The target is the pyrimidine/purine nucleoside phosphorylase of Gallionella sp.

Target sequence: MSDKFENVSVGKIANVFFDGKCVSHSVYFADGTRKTCGVIMPNSQLNFEVGVPELMEITGGTCQVKIKGESAFKTYTAGTSFKVAENSSFDIHAGADAVNYVCSFG

Starting nanobody, numbered sequentially along the chain: QVQLQESGGGLVQAGGSLRLSCAASGYIDKDYIMGWYRQAPGKEREFVAAIDDLGRRIYADSVKGRFTISRDNAKNTVYLQMNSLKPEDTAVYYCAAGRIGSGRPKYWGQGTQVTVSS

The predicted pose of the binder on its target:
């Protein structure tokens, strides 16, 4: 199914941020890479400061995102993505629906 | 066995700066997040800032813009640069490591006192 990762290991303990407003699990691929698969709860306004570059793929819901240095929020829906440069940051706002995502690093 | 040792606390005037350090000894799983919590007298321990192995950082709203967390993986050390300090930042600051959030971090330091005078 296009909605699944195949042949991966999943960290059993969730990453829980922002008092439960963002929850993810780490996913480990055979080539040694790690992604996180997660959810941002409805009505959340969160800020993430990035180390290595990140790719945020939205897999469900709709959010508004403002990347550091940009002047305005932009809408992202399922099937869209945005990149965040090394040592940058982004604000992400979820509306009435939860936002599902996959985050890749490097 | 992981041991966390904080340093850098002290007395500072409002508007001033302090830099806390937390050195970890022993093996820490590379996927563990390191961070800082604080506890003021009569209050519950609260989250301050965290940084993961890839440098992703999160901050409590009350410290965003004033505090910066950083990590030196070669020294297995995490730092908290605290600028524009306010009397309400007065607390014991604890280093922590593990999964962050409603779950409890697996490892805690003994704490270092930060006092901000008006």
């Amino acid at each position: 199914m296009s909605d699944k990762f195949e042949n991966v290991s999943v960290g059993k303990i969730a990453n829980v941020f922002f008092d439960g407003k963002c929850v993810s699990h780490s996913v480990y691929f055979a080539d040694g890479t790690r992604k996180t698969c997660g959810v941002i709860m409805p009505n959340s306004q969160l800020n993430f400061e990035v180390g290595v570059p990140e790719l945020m793929e939205i897999t469900g819901g709709t959010c508004q995102v403002k990347i550091k240095g940009e002047s305005a929020f932009k809408t992202y829906t399922a099937g869209t993505s945005f990149k965040v440069a090394e040592n940058s940051s982004f604000d992400i706002h979820a509306g009435a629906d939860a936002v599902n995502y996959v985050c890749s690093f490097g | 066995q992981v041991q966390l040792q904080e340093s850098g606390g002290g007395l500072v005037q409002a508007g001033g700066s302090l830099r806390l350090s937390c050195a970890a000894s022993g093996y820490i799983d590379k996927d563990y997040i390191m961070g800082w919590y604080r506890q003021a007298p009569g209050k519950e321990r609260e989250f301050v800032a965290a940084i993961d192995d890839l440098g992703r950082r999160i901050y409590a709203d009350s410290v965003k813009g004033r505090f910066t967390i950083s990590r030196d993986n070669a020294k297995n050390t995490v730092y908290l640069q605290m600028n524009s300090l306010k009397p309400e930042d007065t607390a014991v600051y604890y280093c922590a490591a593990g999964r962050i959030g409603s779950g409890r971090p697996k490892y805690w330091g003994q704490g270092t006192q930060v006092t901000v005078s008006s």

Nothing here is measured in a laboratory: the structures are predictions, and each effect is judged from a computed score for the interface.

## Variant 1: Arg57 to Leu

The first substitution is Arg57 to Leu, in the nanobody's CDR2. The arginine makes a backbone-to-backbone hydrogen bond with target Glu49 and also bonds to the backbone of target Val50. By the score, the variant is far inferior to the starting design, which remains the baseline. No reliable binding pose emerges. Leucine keeps the main chain but has neither charge nor side-chain donors, and these probably matter beside an acidic target residue.

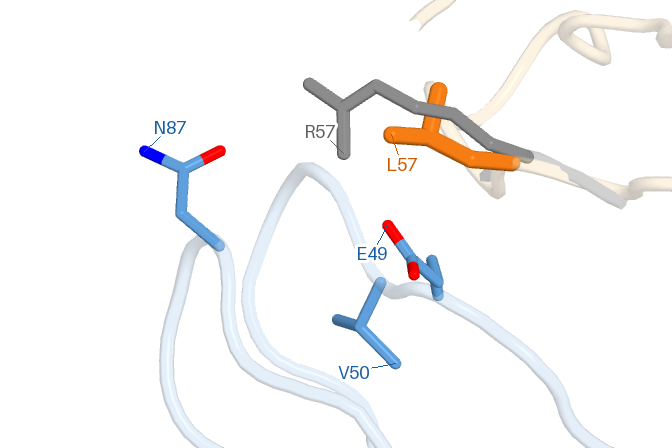
Arg57 to Leu, overlaid on the baseline pose near target Glu49 and Val50, with the old side chain gray, the new one orange and target residues blue. Only one of the repeated predictions is pictured each time, with dashes for its possible hydrogen bonds; the description keeps to bonds found in a majority of the models.

## Variant 2: Gly55 to Thr

Gly55 in CDR2, which only grazes target Glu49, Val50 and Gly51, becomes Thr. Predicted binding is weaker, so the glycine stays. Thr55 forms a backbone hydrogen bond with target Gly51, and nanobody Ile33 gains contact with target Asn15. These gains do not explain the decline, though a branched side chain may strain a turn that suits glycine.

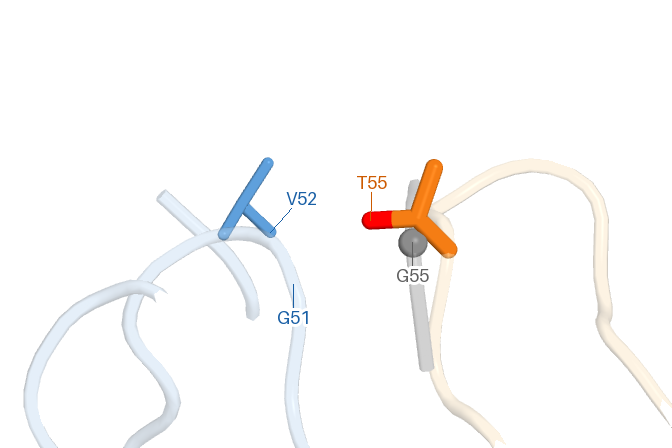
Gly55 to Thr, beside target Gly51 and Val52.

## Variant 3: Arg57 to Tyr

Arg57, with its hydrogen bonds to target Glu49 and Val50, now changes to Tyr. The result is far inferior by the score and is dropped. Again the model cannot place the nanobody with confidence. Tyrosine is large and can donate a hydrogen bond, yet it fails as leucine does, suggesting a need for arginine's charge or flexible reach.

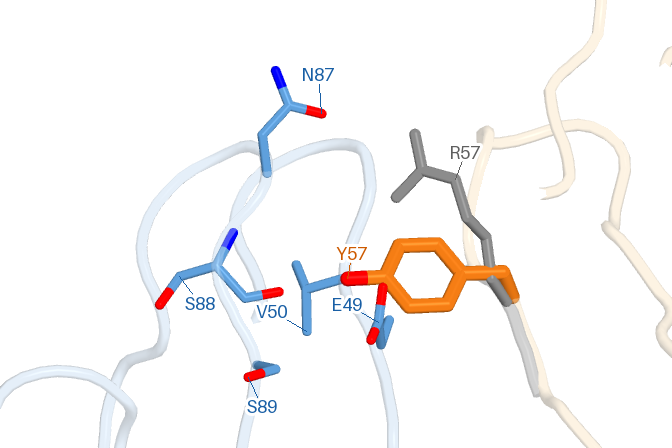
Arg57 to Tyr, overlaid on the baseline pose near target Glu49, Val50 and Asn87.

## Variant 4: Leu54 to Phe

Leu54 in CDR2 lies against target Val52 and Phe105 and shares a backbone hydrogen bond with that valine. With Leu54 to Phe, predicted binding is stronger, and this variant becomes the baseline.

Phe54 keeps all those contacts and also reaches target Arg34. Elsewhere, nanobody Asp31 settles against Arg34, and nanobody Ile33 against target Asn15. The broader ring probably covers this hydrophobic patch more fully, and aromatic faces generally pair well with arginine.

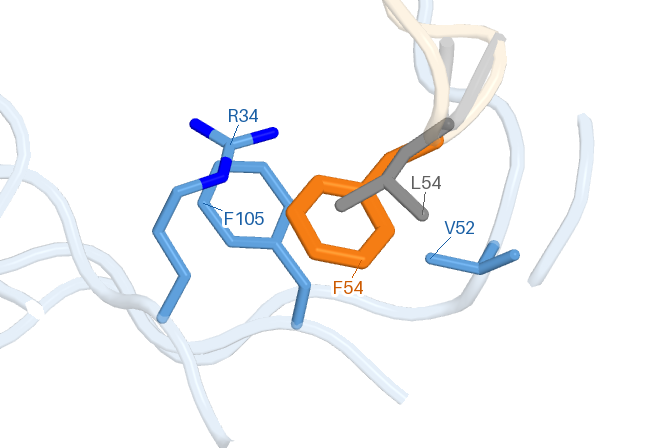
Leu54 to Phe, among target Arg34, Val52 and Phe105.

## Variant 5: Lys30 to Ile

The substitution Lys30 to Ile alters a CDR1 residue with no lasting target contact. It proves inferior by the score, leaving the baseline unchanged. Ile30 makes no steady contact either, while framework Lys64 loses its packing against target Asn47. Any effect seems indirect, and the contacts offer no clear cause.

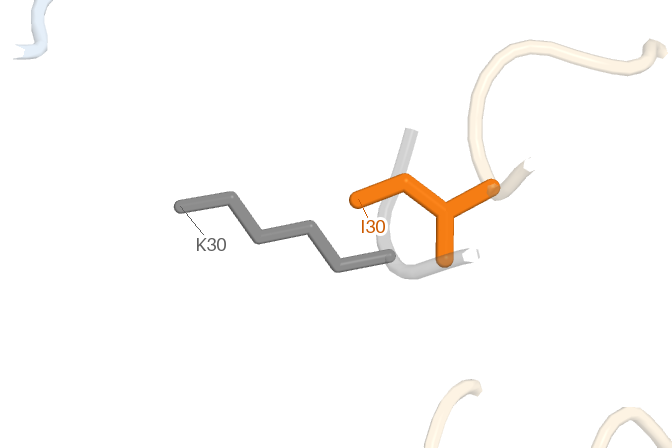
Lys30 to Ile, with no target residue near enough to draw.

## Variant 6: Ile100 to Gly

In CDR3, Ile100 rests on target Phe17 and pairs its backbone with target Val16. Changing Ile100 to Gly removes the side chain altogether. The variant is superior by the score, and Gly100 joins Phe54 in the baseline.

The bond to Val16 survives, but the Phe17 contact goes. Nanobody Ile33 also loses contact with target Asn15, and nanobody Arg99 loses a hydrogen bond to target Tyr28. Lost contacts cannot account for a gain, but glycine may let the loop meet the target strand with less strain.

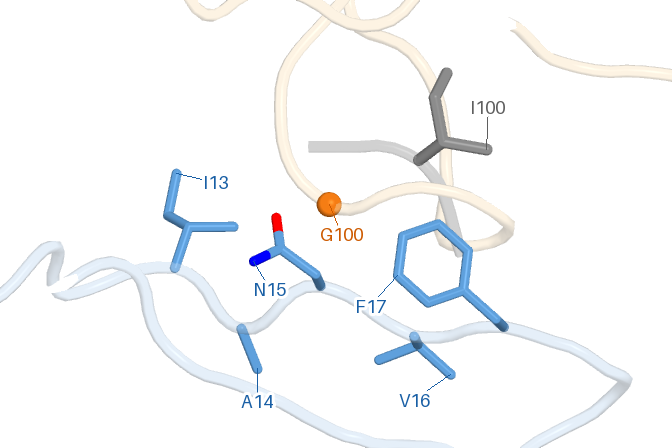
Ile100 to Gly, alongside target Asn15, Val16 and Phe17.

## Variant 7: Gly103 to Val

Gly103, further along CDR3, just brushes target Val16 and is replaced by Val. Predicted binding is essentially unchanged, and the substitution is not kept. Val103 does pack against Val16, a chemically reasonable pairing, but an extra hydrophobic contact here apparently adds little.

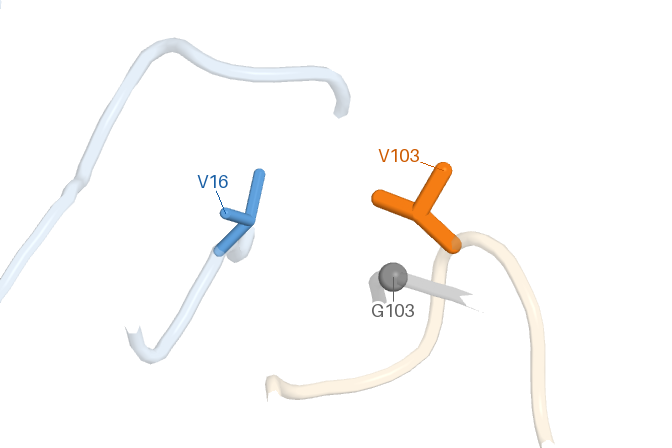
Gly103 to Val, next to target Val16.

## Variant 8: Gly100 to Ser

Next comes Gly100 to Ser, at the CDR3 residue whose backbone bonds to target Val16. Predicted binding weakens, and the baseline holds. Ser100 only skims target Ala14 and Val16, and the hydrogen bond is gone, which is the likely cost. Size alone cannot be the reason, since the larger isoleucine makes that bond. Serine may favor a different loop shape.

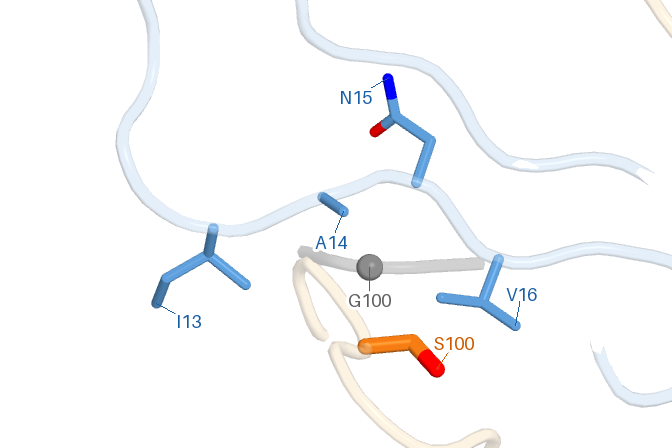
Gly100 to Ser, near target Ala14 and Val16.

## Variant 9: Lys30 to Ile and Asp52 to Asn

This variant combines Lys30 to Ile in CDR1 with Asp52 to Asn in CDR2. Neither original residue touches the target steadily. By the score the pair is far inferior, and both are discarded. The prediction yields no trustworthy pose. Ile30 does less harm alone, on an earlier baseline, so suspicion falls on Asn52 or the combination. Asp52 may help hold CDR2 in shape.

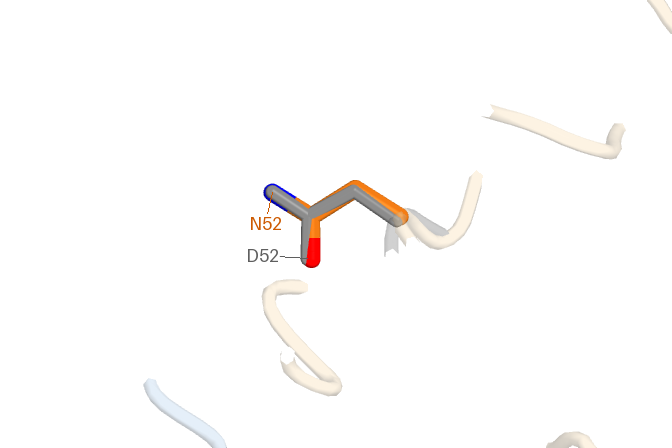
Asp52 to Asn, overlaid on the baseline pose, with no target residue within drawing range.

## Variant 10: Gly103 to Pro

Gly103, in light contact with target Val16, changes to Pro. The score puts the variant about level with the baseline, which is retained. Pro103 touches Val16 just as lightly, and neighboring nanobody Ser102 loses its backbone hydrogen bond to that valine. With glycine, valine and proline all comparable, position 103 appears permissive.

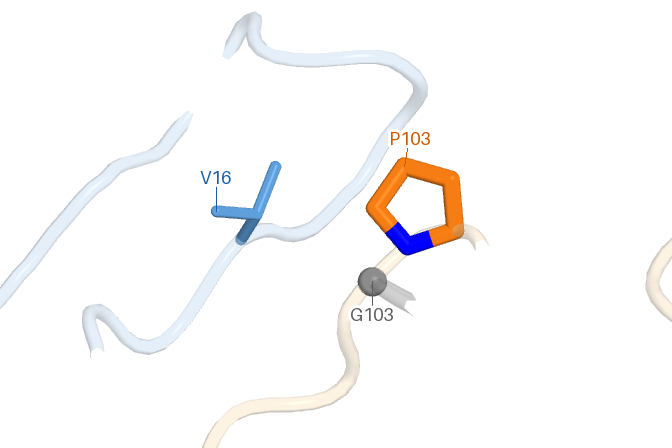
Gly103 to Pro, next to target Val16.

## Variant 11: Lys30 to Ile and Tyr32 to Asp

Two CDR1 residues without steady target contacts change together, Lys30 to Ile and Tyr32 to Asp. Predicted binding is stronger, and both enter the baseline alongside Phe54 and Gly100.

Neither new residue makes a lasting contact, but others shift. Nanobody Ile33 packs against target Asn15, nanobody Arg99 hydrogen-bonds to it, and nanobody Arg56 packs against target Glu54. Nanobody Ser102 loses its backbone bond to target Val16. The pair may reseat the loops, and the added negative charge may suit nearby target Arg34. Ile30 alone is unfavorable on an earlier baseline, but Asp32 has no separate test, so the credit belongs to the pair.

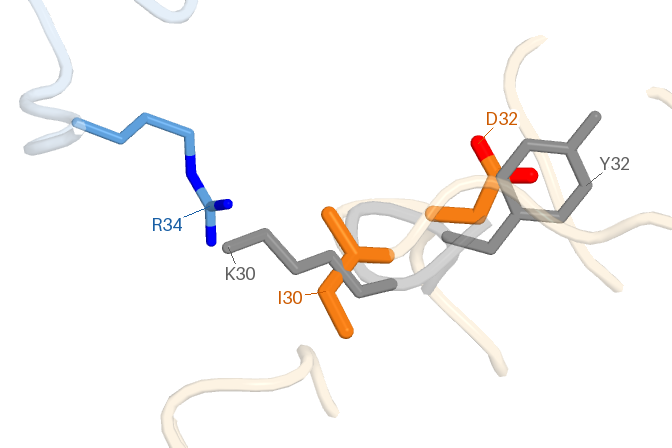
Lys30 to Ile and Tyr32 to Asp, shown with target Arg34.

## Variant 12: Asp31 to Asn and Gly55 to Glu

Here Asp31 to Asn accompanies Gly55 to Glu. Asp31 in CDR1 hydrogen-bonds to target Tyr28 and lies against both it and target Arg34, while Gly55 now has a backbone bond to target Gly51. The variant is inferior by the score and is set aside.

Both hydrogen bonds persist, as does the Arg34 contact. Asn31 no longer packs against Tyr28, however, and nanobody Arg56 loses its packing with target Glu54. Removing a negative charge near Arg34 could be responsible, as could giving up glycine at position 55.

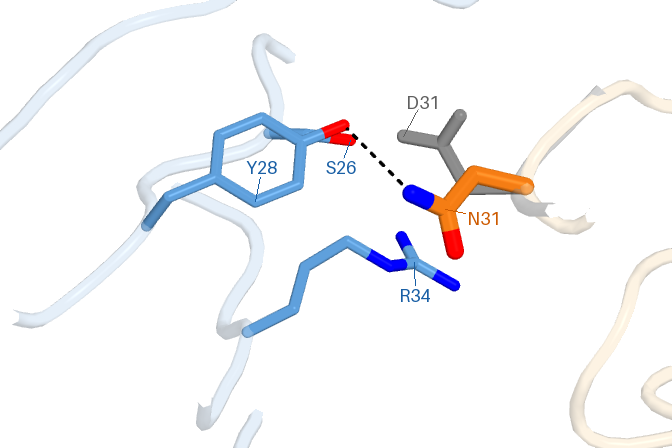
Asp31 to Asn, near target Ser26, Tyr28 and Arg34.

## Variant 13: Asp52 to Asn and Gly101 to Thr

Asp52 to Asn is now paired with Gly101 to Thr. The aspartate has no steady target contact, and the CDR3 glycine only grazes target Ile13. Predicted binding is much weaker, so neither is kept. No convincing pose is found. Both variants containing Asn52 lose the pose, which supports a structural role for Asp52 without isolating it.

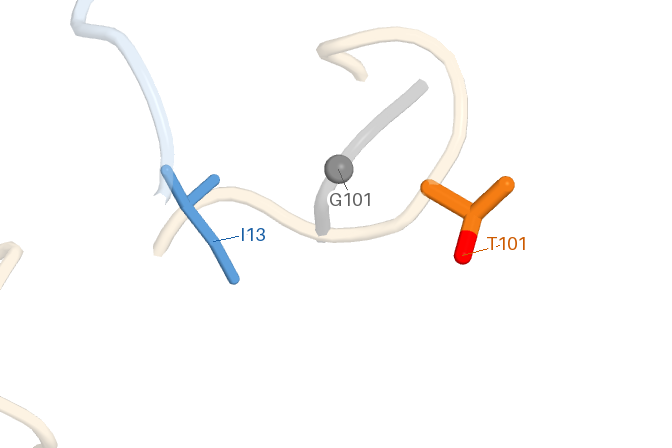
Gly101 to Thr, overlaid on the baseline pose near target Ile13.

## Variant 14: Asp53 to Tyr

Asp53 in CDR2 forms a salt bridge with target Arg34. Changing Asp53 to Tyr gives a variant far inferior by the score, and the aspartate stays. The model finds no dependable pose. Tyrosine removes the charge pairing and adds a bulky ring beside nanobody Phe54, and either could disrupt the fit.

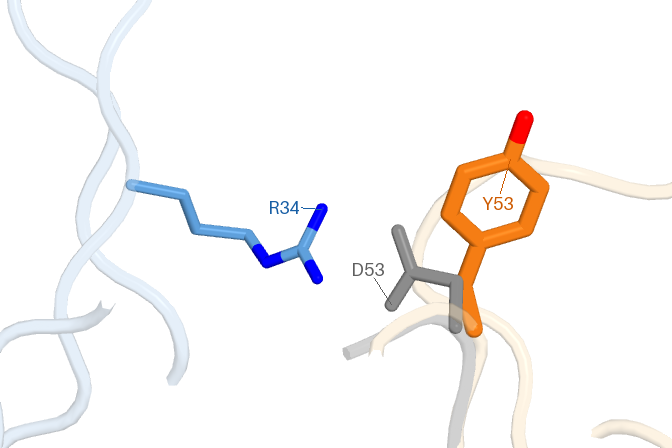
Asp53 to Tyr, overlaid on the baseline pose near target Arg34.

## Variant 15: Gly101 to Thr and Pro105 to Ala

Both substitutions lie in CDR3: Gly101 to Thr, at a glancing contact with target Ile13, and Pro105 to Ala, at a residue with no steady contact. Together they weaken predicted binding and are not adopted. Thr101 bonds to the backbone of target Val16 through both its main chain and its hydroxyl, while Ala105 stays clear of the target. The new bonds do not explain the decline, but losing proline's rigidity might.

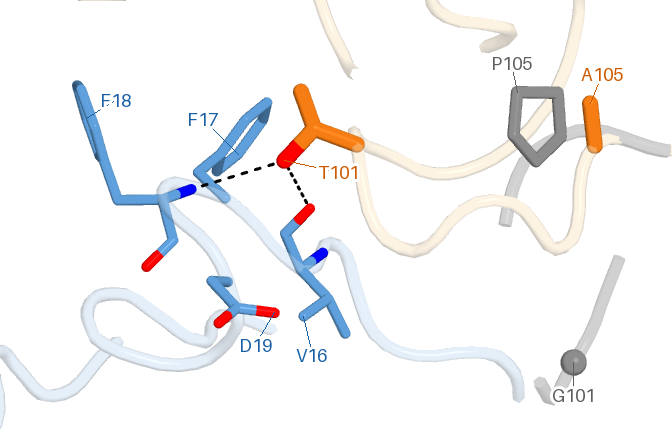
Gly101 to Thr and Pro105 to Ala, with the baseline nanobody overlaid on the new pose near target Val16, Phe17 and Phe18.

## Variant 16: Gly101 to Thr

Gly101 to Thr is now made alone, at that same faint contact with target Ile13. Predicted binding is about the same, and the baseline stands. Thr101 still only grazes Ile13. Nanobody Asp31 loses its packing against target Tyr28, and nanobody Gly55 its bond to target Gly51. Since threonine is tolerated alone, the losses in variants 13 and 15 likely arise from Asn52 and Ala105, respectively, or from their combination with it.

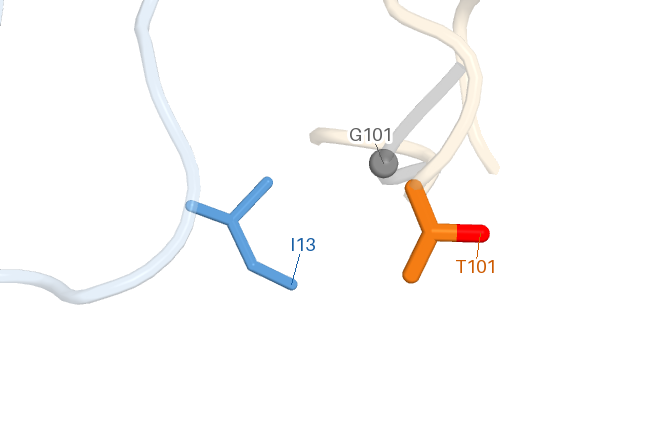
Gly101 to Thr, beside target Ile13.

## Variant 17: Arg99 to His

Arg99 in CDR3 lies against target Ile13 and hydrogen-bonds to target Asn15. With Arg99 to His, the design is inferior by the score, so arginine is retained. His99 keeps the bond to Asn15 and packs against it, but loses Ile13. The shorter, largely neutral side chain probably cannot serve both sites as arginine does.

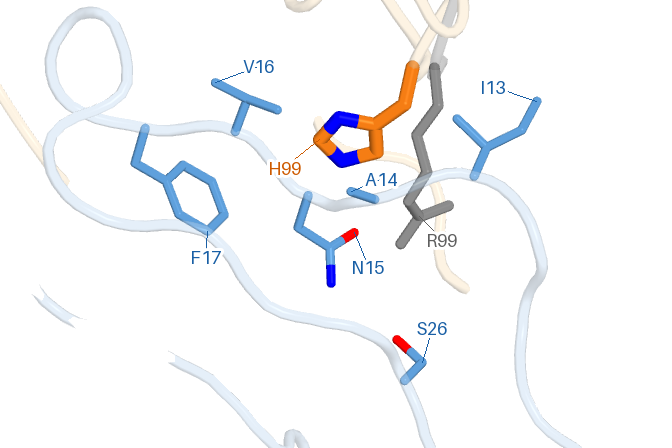
Arg99 to His, near target Ile13 and Asn15.

## Variant 18: Asp31 to Leu

Asp31, which hydrogen-bonds to target Tyr28 and sits against it and target Arg34, becomes Leu. Predicted binding is far weaker, and the substitution is rejected. Leu31 makes no steady contact. Nanobody Ile33 and Arg56 lose their packing with target Asn15 and Glu54, respectively, and nanobody Arg57 loses a salt bridge to target Glu49. Unlike aspartate or asparagine, leucine has no side-chain hydrogen bond to offer Tyr28, and losing that anchor likely unsettles the wider interface.

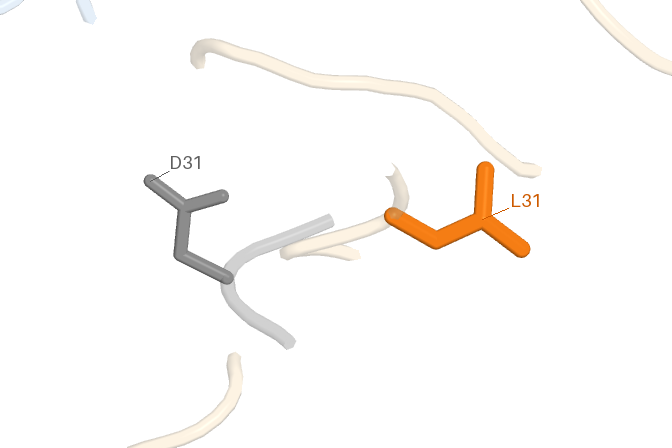
Asp31 to Leu, with the baseline nanobody overlaid on the new pose and no target residue close enough to draw.

## What the target asks of a binder

The best design is variant 11, carrying Lys30 to Ile, Tyr32 to Asp, Leu54 to Phe and Ile100 to Gly. It is far superior to the start by the score, and its interface is predicted with confidence.

Final nanobody: QVQLQESGGGLVQAGGSLRLSCAASGYIDIDDIMGWYRQAPGKEREFVAAIDDFGRRIYADSVKGRFTISRDNAKNTVYLQMNSLKPEDTAVYYCAAGRGGSGRPKYWGQGTQVTVSS

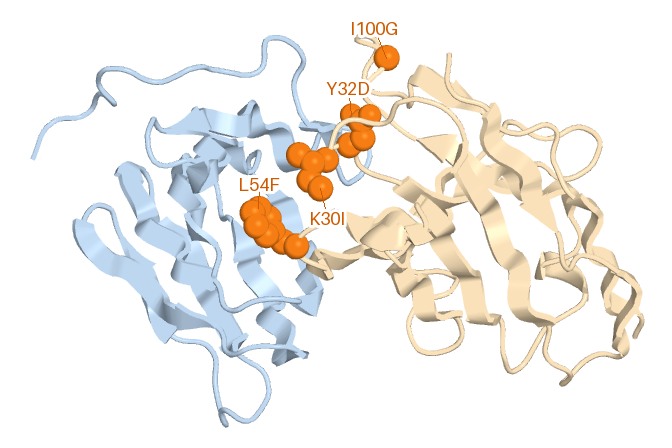
The final complex, with the target pale blue, the nanobody pale orange and the side chains that differ from the start as orange spheres.

The predictions favor an interface centered on CDR2. Its backbone pairs with target Glu49, Gly51 and Val52 through nanobody Arg57, Gly55 and Phe54. An aromatic ring at position 54 suits target Arg34, Val52 and Phe105. Nanobody Ile33 and Ile58, neither varied here, cover target Phe17, with Ile58 also reaching target Phe18 and Phe48.

Complementary polar groups surround this packing. The predictions favor Asp53 opposite target Arg34, Asp31 at target Tyr28, Arg57 at target Glu49, and a long Arg99 spanning target Ile13 and Asn15. Nanobody Arg56 and Lys64, also unvaried, add salt bridges to target Glu54 and Glu49, respectively.

For the supporting loops, the predictions favor glycine at 55 and 100, Ile30 together with Asp32, and, less certainly, keeping Asp52 and Pro105. Positions 101 and 103 tolerate the single substitutions tried, without benefit. The changes to avoid most are hydrophobic or aromatic replacements of the charged anchors at 31, 53 and 57, and an added contact should not be taken on its own as a sign of stronger predicted binding.